# Case Study: A Nanobody Interface on a Dynein Light Chain

The target is dynein light chain roadblock from Dictyostelia, possibly one domain of it: MNVELEESFKKIQSHKGVVGVLIINKQGSVIKSTFDQEVSLSYSKVILDMFPKAHDLLKVNDNNDELSFFRVRSKDNDIMVTPDKDFFLMVVNKINK

The starting nanobody, numbered sequentially along the chain: EVQLVESGGGLVQPGGSLRLSCTASGMTSNTYFIGWYRQAPGNQRELAATIFGERNANYADSVKGRFTISRDKNTVYLQMNSLKPEDTAVYYCHLLDISRLLNLKDYWGQGTQVTVSS

Here is the predicted structure of the unmutated complex.
Amino acid sequence: MNVELEESFKKIQSHKGVVGVLIINKQGSVIKSTFDQEVSLSYSKVILDMFPKAHDLLKVNDNNDELSFFRVRSKDNDIMVTPDKDFFLMVVNKINK
Amino acid sequence: EVQLVESGGGLVQPGGSLRLSCTASGMTSNTYFIGWYRQAPGNQRELAATIFGERNANYADSVKGRFTISRDKNTVYLQMNSLKPEDTAVYYCHLLDISRLLNLKDYWGQGTQVTVSS
Repeated sequence: MNVELEESFKKIQSHKGVVGVLIINKQGSVIKSTFDQEVSLSYSKVILDMFPKAHDLLKVNDNNDELSFFRVRSKDNDIMVTPDKDFFLMVVNKINK
Repeated sequence: EVQLVESGGGLVQPGGSLRLSCTASGMTSNTYFIGWYRQAPGNQRELAATIFGERNANYADSVKGRFTISRDKNTVYLQMNSLKPEDTAVYYCHLLDISRLLNLKDYWGQGTQVTVSS
């Protein structure tokens, strides 16, 4: 168990406006999640499908570009997905207006 | 290293307005929360407003509808309207960088005093 990762998870989760946090490894295993197991696995699958496609979109514009993160904004939620060295982080924020 | 430079504090009468600004420099990522905490004498530091990205703003209940956080590039503003004596506090700019999960980093400004005197 990585104490730093646990502390980071809790710190992000406690931030105002955050309604969900998911950390997965690059193979899609759920490391930490505020969601039920089934929901977490569903998000993991979607993240692994979406991230390479978002990267490819950038490469059409500039082949040397690198994706730093992507965000999906709906009526009620803002979902941000960012890579780290060993992980993907997903943060769900509630939209206030 | 990340540095946060605050300005805009001062003395104002109840019902008045102030605008705080915080300029952030030295960031190596765009994945961070930035915003304002405040601390009144004898109290713990508490969140006033935070913004993630350019548009995802969140507010403490005590300031919602009166304070507006906004961002222009590396500068974050807190427009404080309809100020009340209970808004008197030192206001701190805060940045939480979440780009490195094994090494989250908090940065704090020096604080700027806001005094609302009746």

Every structure, gain, loss and neutral result below is a computed estimate; none was measured.

## Asparagine 56 to serine

This variant carried asparagine 56 to serine, in CDR2. It was superior by the score and became the new baseline. Asn56 had packed against the target's Asn93, on a strand; the side chain of Ser56 instead hydrogen-bonded to the backbone of the target's Lys94. Elsewhere, the nanobody's Glu54 gained a salt bridge with the target's Arg73, Phe52 reached Asn93 and Leu102 reached Glu4. The likely reason is that a small hydroxyl side chain suited the exposed strand backbone better than the larger amide.

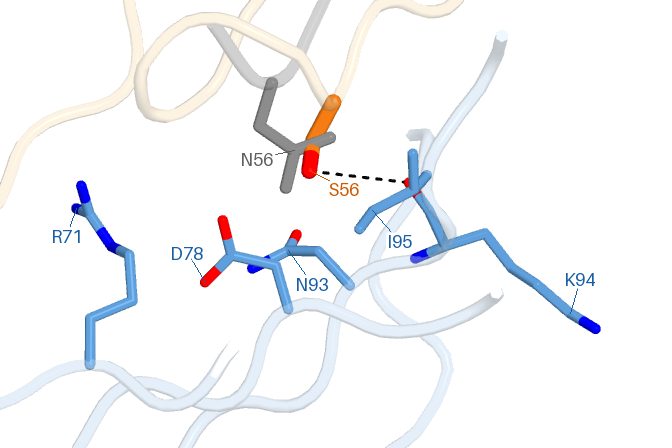
Asparagine 56 to serine, with the old side chain in gray, the new one in orange and the target's Arg71, Asp78, Asn93, Lys94 and Ile95 in blue. Dashes in these pictures mark polar contacts in a single prediction; the discussion ignores those that don't recur across predictions.

## Phenylalanine 33 to serine, with leucine 102 to serine

Two substitutions were combined here: phenylalanine 33 to serine in CDR1 and leucine 102 to serine in CDR3. The variant was far inferior to the baseline, which stayed in place. Phe33 had packed on the target's His15 and Val18, in a loop, while Leu102 had lain against Glu4 and Leu5 near the start of the chain. With both replaced, neither serine could be placed reliably in the model. Swapping two bulky hydrophobic side chains for small polar ones probably removed too much apolar contact, though the pair alone cannot show how the loss was shared.

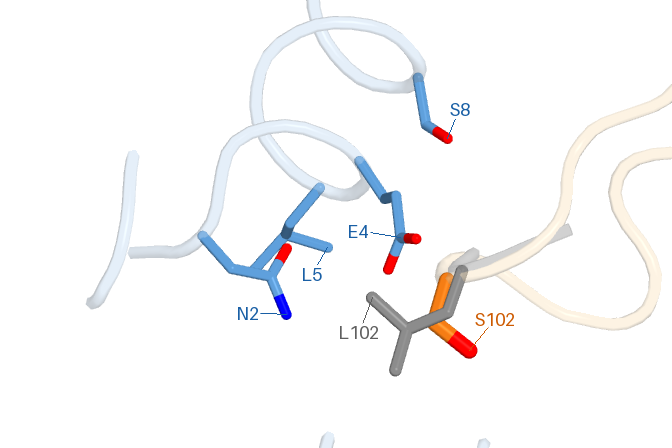
Leucine 102 to serine, with the target's Asn2, Glu4, Leu5 and Ser8.

## Phenylalanine 52 to proline, with leucine 104 to valine

This variant joined phenylalanine 52 to proline in CDR2 and leucine 104 to valine in CDR3. A predicted loss followed, and the baseline was kept. Phe52 had touched the target's Met80 and Asn93; Pro52 kept only Asn93. Leu104 had packed on Ser8, Lys11 and Ile12 of a target helix; Val104 no longer reached Ile12, although its backbone gained a hydrogen bond to Lys11. Contacts from the nanobody's Asn30 and Thr31 to the target's Phe69 also disappeared, as did the Glu54 salt bridge with Arg73. Both new side chains were smaller, which may explain the lost packing, but the two effects were not separated.

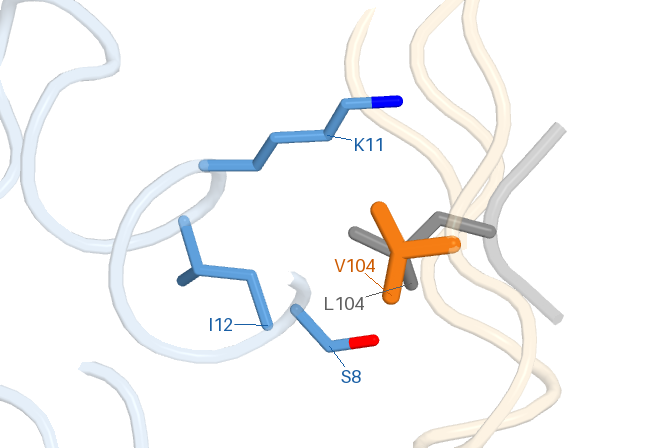
Leucine 104 to valine, with the target's Ser8, Lys11 and Ile12.

## Phenylalanine 33 to glutamate, with leucine 101 to isoleucine

The substitutions were phenylalanine 33 to glutamate in CDR1 and leucine 101 to isoleucine in CDR3. By the score this variant was far inferior, so the baseline did not change. Before, Phe33 had covered the target's His15 and Val18, and Leu101 had packed on Leu5, Ile23, Phe87 and Leu89 while its backbone hydrogen-bonded to Ser8 and Asp84. Afterwards, the model gave neither new residue a dependable position. A charged side chain beside apolar Val18 is a plausible cause, but this pair could not assign the loss to either substitution.

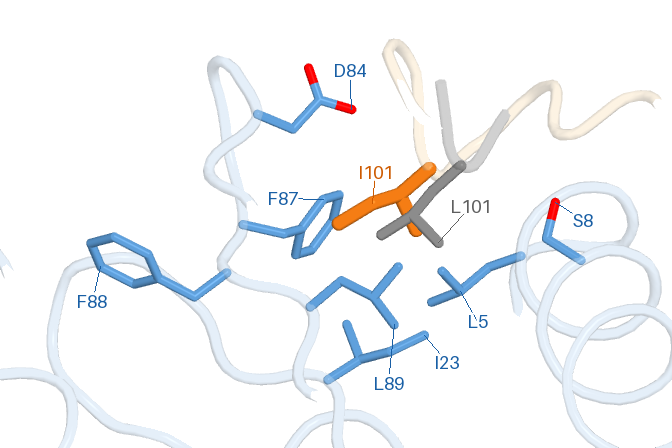
Leucine 101 to isoleucine, with the target's Leu5, Ser8, Ile23, Asp84, Phe87, Phe88 and Leu89.

## Aspartate 106 to glutamate

Here the substitution was aspartate 106 to glutamate, late in CDR3. The score was essentially unchanged, and the baseline was retained. Asp106 had formed a salt bridge with the target's helical Lys11, and Glu106 formed the same one. Both side chains are acidic, so the position probably depended more on negative charge than on the exact length of the side chain.

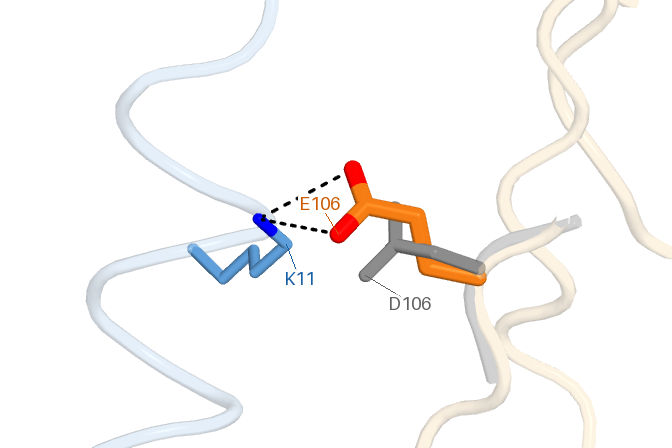
Aspartate 106 to glutamate, with the target's Lys11.

## Serine 99 to leucine

This variant carried serine 99 to leucine, in CDR3. It was inferior by the score and was not carried forward. Ser99 had made only slight contact with the target's Pro83 and Asp84. Leu99 gained a hydrogen bond from its backbone to Thr82, the nanobody's Asn30 gained one from its backbone to Arg71, and Leu101 now packed on Asp84. Against that, Asn30 lost its packing on Phe69 and Leu102 lost Glu4. These exchanges do not clearly account for the predicted loss.

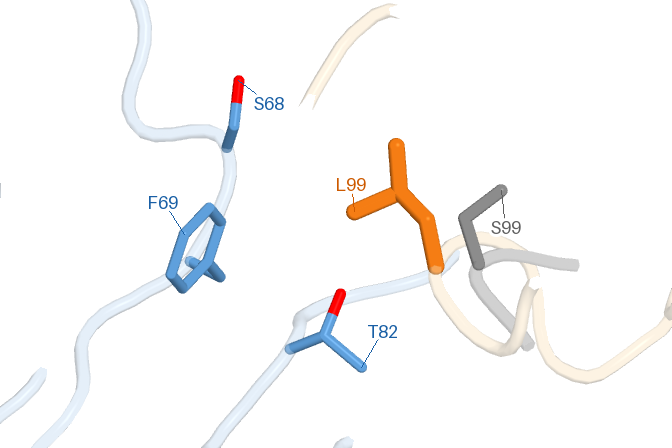
Serine 99 to leucine, with the target's Ser68, Phe69 and Thr82.

## Phenylalanine 33 to serine

Phenylalanine 33 to serine was now tried alone, in CDR1. The result was a predicted loss, and the baseline remained. Phe33 had packed on the target's His15 and Val18; Ser33 kept only a hydrogen bond to His15. The neighboring Tyr32 picked up contacts with His15, Val91 and Asn93, but Asn30 and Thr31 lost Phe69, and Phe52 lost Met80. One polar contact probably did not replace the aromatic surface. Against this same baseline, the earlier pair with serine 102 had fared worse still, which suggests that losing Leu102 added to the damage.

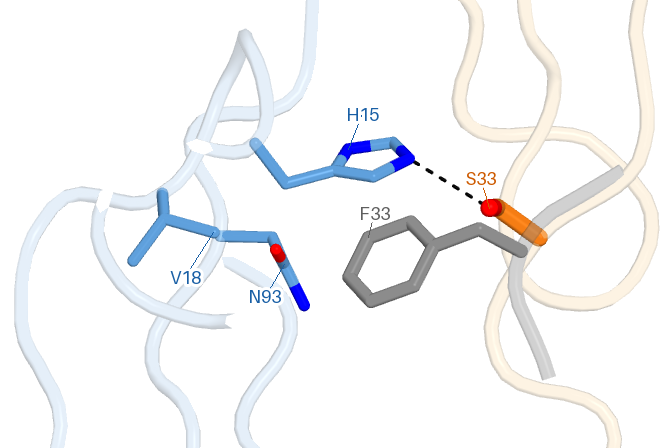
Phenylalanine 33 to serine, with the target's His15, Val18 and Asn93.

## Threonine 31 to valine, with phenylalanine 52 to tryptophan

The variant combined threonine 31 to valine in CDR1 and phenylalanine 52 to tryptophan in CDR2. It was superior by the score, and both substitutions entered the baseline. Thr31 had packed on the target's Phe69, Met80 and Thr82; Val31 kept the first two. Phe52 had packed on Met80 and Asn93; Trp52 kept both and added packing and a hydrogen bond to Asp78. The larger aromatic side chain, able to hydrogen-bond, may have helped, but the gain belongs to the pair.

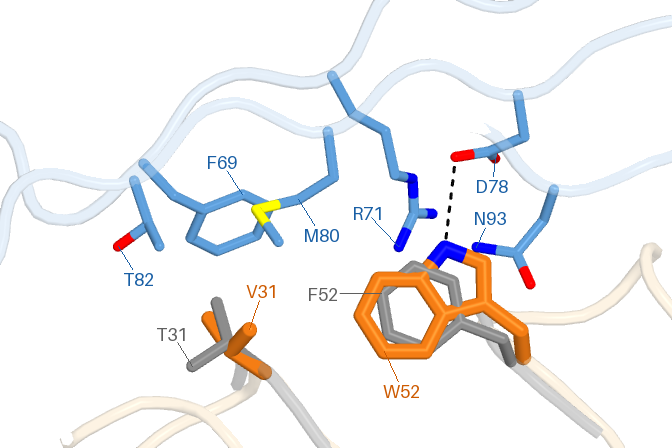
Threonine 31 to valine and phenylalanine 52 to tryptophan, with the target's Phe69, Arg71, Asp78, Met80, Thr82 and Asn93.

## Tryptophan 52 to isoleucine

The same CDR2 position changed again, tryptophan 52 to isoleucine. This brought a predicted gain, and Ile52 joined the baseline alongside Val31 and Ser56. Trp52's contacts with the target's Asp78 and Met80 were given up; Ile52 kept Asn93 and packed on His15 and Gly17 instead. Around it, Asn30 hydrogen-bonded to Ser68, Val31 regained Thr82 and Phe33 reached Ile12, while Leu102 lost Glu4. A more compact hydrophobic side chain may have let the surrounding residues settle closer to the target.

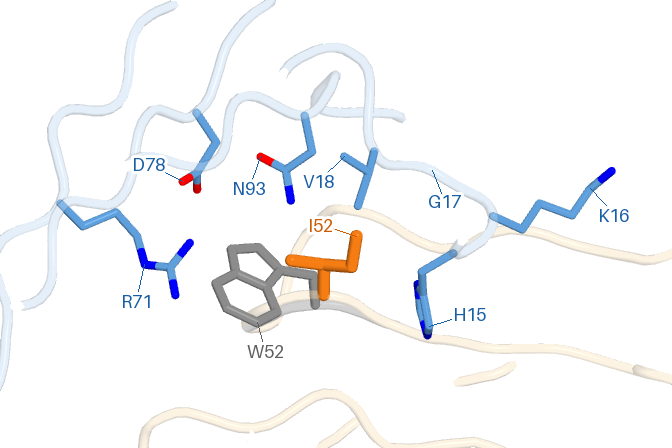
Tryptophan 52 to isoleucine, with the target's His15, Lys16, Gly17, Val18, Arg71, Asp78 and Asn93.

## Leucine 102 to phenylalanine

This variant carried leucine 102 to phenylalanine, in CDR3. It scored about level with the baseline, which was kept. Leu102 had packed on the target's Leu5 and Phe87; Phe102 held both and added Asn2 and Glu4. At the same time, Asn30 lost its hydrogen bond to Ser68. The extra aromatic contact may simply have been offset by that loss.

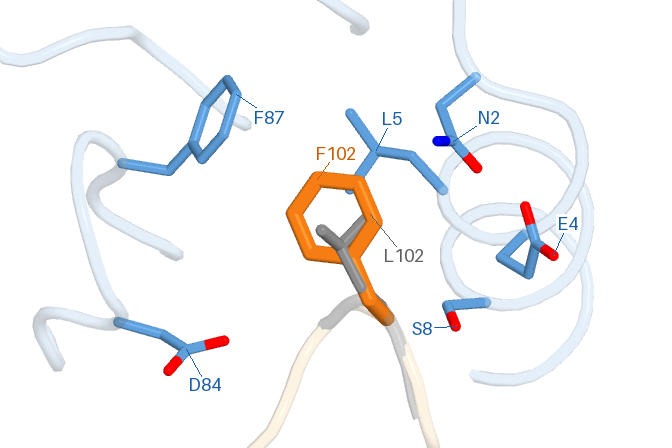
Leucine 102 to phenylalanine, with the target's Asn2, Glu4, Leu5, Ser8, Asp84 and Phe87.

## Glutamate 54 to glutamine, with leucine 101 to methionine

Two substitutions came together: glutamate 54 to glutamine in CDR2 and leucine 101 to methionine in CDR3. The variant was inferior by the score and was set aside. Residue 54 made only marginal contact with the target's Arg73 before and after. Met101 kept the backbone hydrogen bonds to Ser8 and Asp84 and the packing on Leu5, Ile23 and Leu89; it gained Ser8 and Ile12 but lost Phe87. Losing a negative charge near Arg73 or losing Phe87 could each have contributed, and the pair leaves that open.

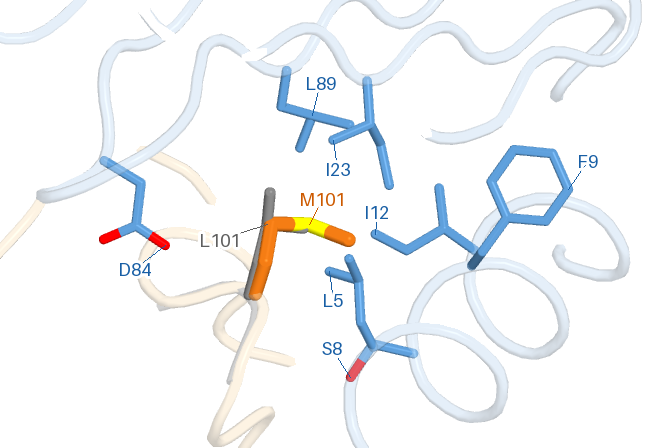
Leucine 101 to methionine, with the target's Leu5, Ser8, Phe9, Ile12, Ile23, Asp84 and Leu89.

## Leucine 104 to alanine

The substitution was leucine 104 to alanine, in CDR3. It produced a predicted loss, and the baseline stood. Leu104 had packed on the target's Ser8, Lys11 and Ile12. Ala104 packed only on Ser8, though its backbone hydrogen-bonded to Ser8 and Lys11; Asn30 also lost its bond to Ser68. The new backbone bonds apparently did not make up for the missing hydrophobic bulk.

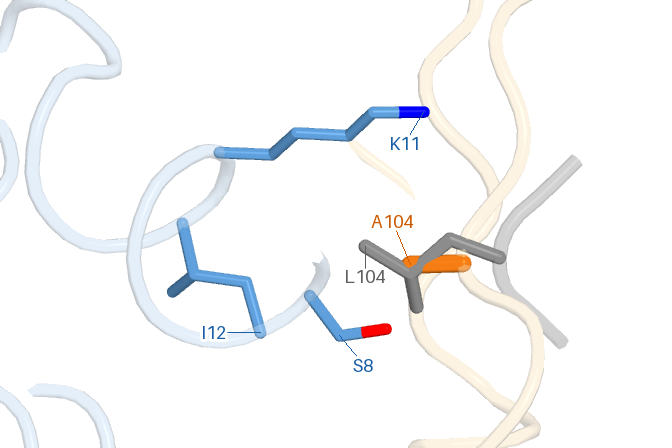
Leucine 104 to alanine, with the target's Ser8, Lys11 and Ile12.

## Asparagine 30 to serine

This variant carried asparagine 30 to serine, in CDR1. There was no real change in score, and the baseline was retained. Asn30 had hydrogen-bonded to the target's Ser68 and packed on Phe69, whereas Ser30 only grazed both. These contacts were probably worth little to the predicted binding.

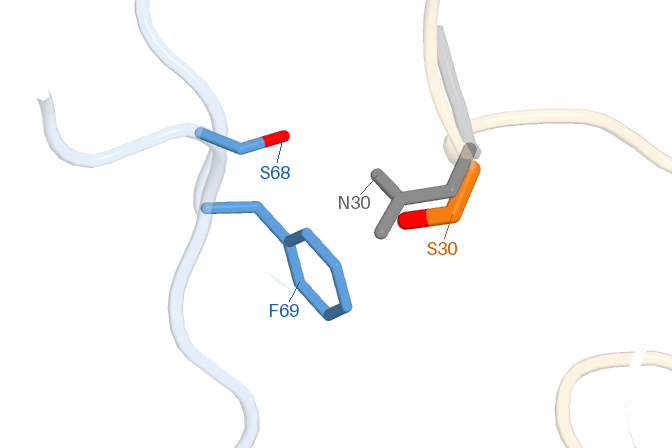
Asparagine 30 to serine, with the target's Ser68 and Phe69.

## Threonine 50 to serine

In CDR2, the substitution was threonine 50 to serine. The variant was inferior by the score and was not adopted. Thr50 had hydrogen-bonded to the target's His15 and packed on His15 and Lys16; Ser50 left only faint contact with the two. Leu102 regained Glu4, but Asn30 lost its bond to Ser68. Serine keeps the hydroxyl and lacks threonine's methyl group, so that small apolar group probably mattered.

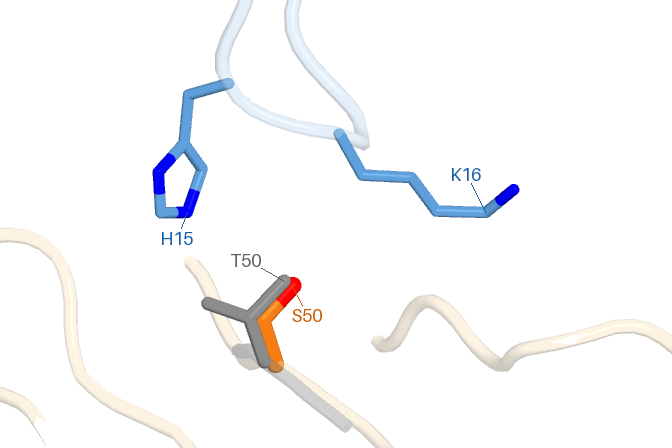
Threonine 50 to serine, with the target's His15 and Lys16.

## Leucine 104 to asparagine

Position 104 in CDR3 was changed once more, leucine 104 to asparagine. The variant was far inferior, and the baseline held. Asn104 packed on and hydrogen-bonded to the target's Ser8 but lost Lys11 and Ile12, and Asn30 lost both Ser68 and Phe69. A polar amide was probably a poor match for the apolar surface of Ile12.

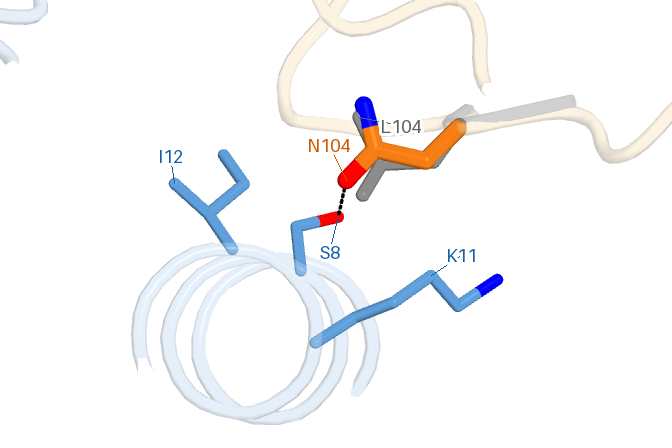
Leucine 104 to asparagine, with the target's Ser8, Lys11 and Ile12.

## Leucine 101 to isoleucine

Leucine 101 to isoleucine, in CDR3, was tested by itself. It was roughly equal to the baseline and was not carried forward. Ile101 kept the backbone hydrogen bonds to the target's Ser8 and Asp84 and the packing on Ile23, Phe87 and Leu89; it gained packing on Asp84 and lost Leu5, while Asn30 lost Ser68. The two side chains are similar in size and both apolar, which fits the neutral result. It also suggests that glutamate 33 caused most of the loss in the earlier pair, although the baseline had changed since.

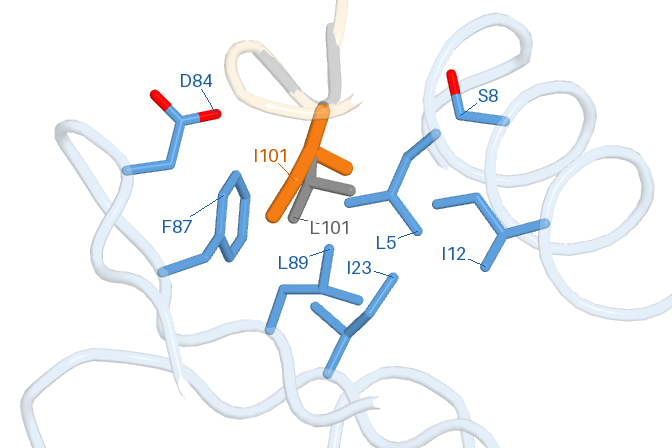
Leucine 101 to isoleucine, with the target's Leu5, Ser8, Ile12, Ile23, Asp84, Phe87 and Leu89.

## The final design

The best design was the isoleucine 52 variant, which differs from the start by Val31, Ile52 and Ser56 and was predicted to be far superior to it: EVQLVESGGGLVQPGGSLRLSCTASGMTSNVYFIGWYRQAPGNQRELAATIIGERSANYADSVKGRFTISRDKNTVYLQMNSLKPEDTAVYYCHLLDISRLLNLKDYWGQGTQVTVSS

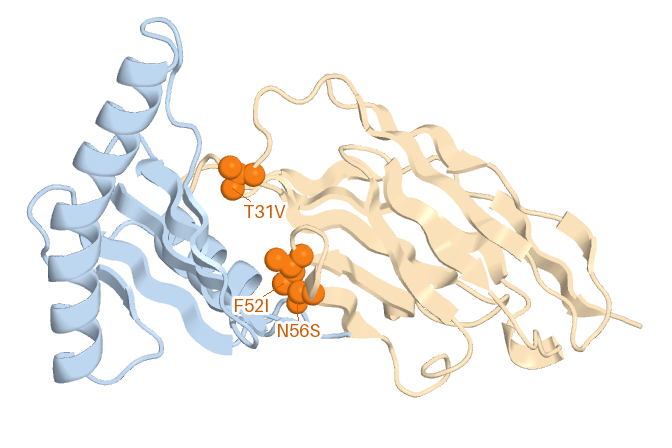
The whole final complex, with the target in pale blue, the nanobody in pale orange and the side chains that differ from the start as orange spheres.

## What this target wants from a binder

The predictions favored a hydrophobic CDR3 set against the target's helix and strands. Position 104 wanted leucine: alanine and asparagine were inferior, as was valine when paired with proline 52. Position 101 accepted leucine or isoleucine; methionine appeared only in an inferior pair. Position 102 accepted leucine or phenylalanine, and serine there probably hurt.

Beside the target's His15 and Val18, position 33 favored phenylalanine over serine, and glutamate looked risky, though it was never tested alone. Threonine suited position 50 better than serine. At position 52, isoleucine was preferred to tryptophan; proline occurred only in an inferior pair. Valine 31 arrived in a successful pair, so its own share is unknown.

Polar groups were favored where they had a clear partner: serine 56 at the Lys94 backbone, and an acid of either length at position 106 facing Lys11. Position 30 tolerated asparagine or serine, while position 99 favored serine over leucine for reasons the contacts leave unclear. Overall, the predictions advised against shrinking or polarizing the hydrophobic contacts at 33 and 104, even when a new hydrogen bond appeared in exchange.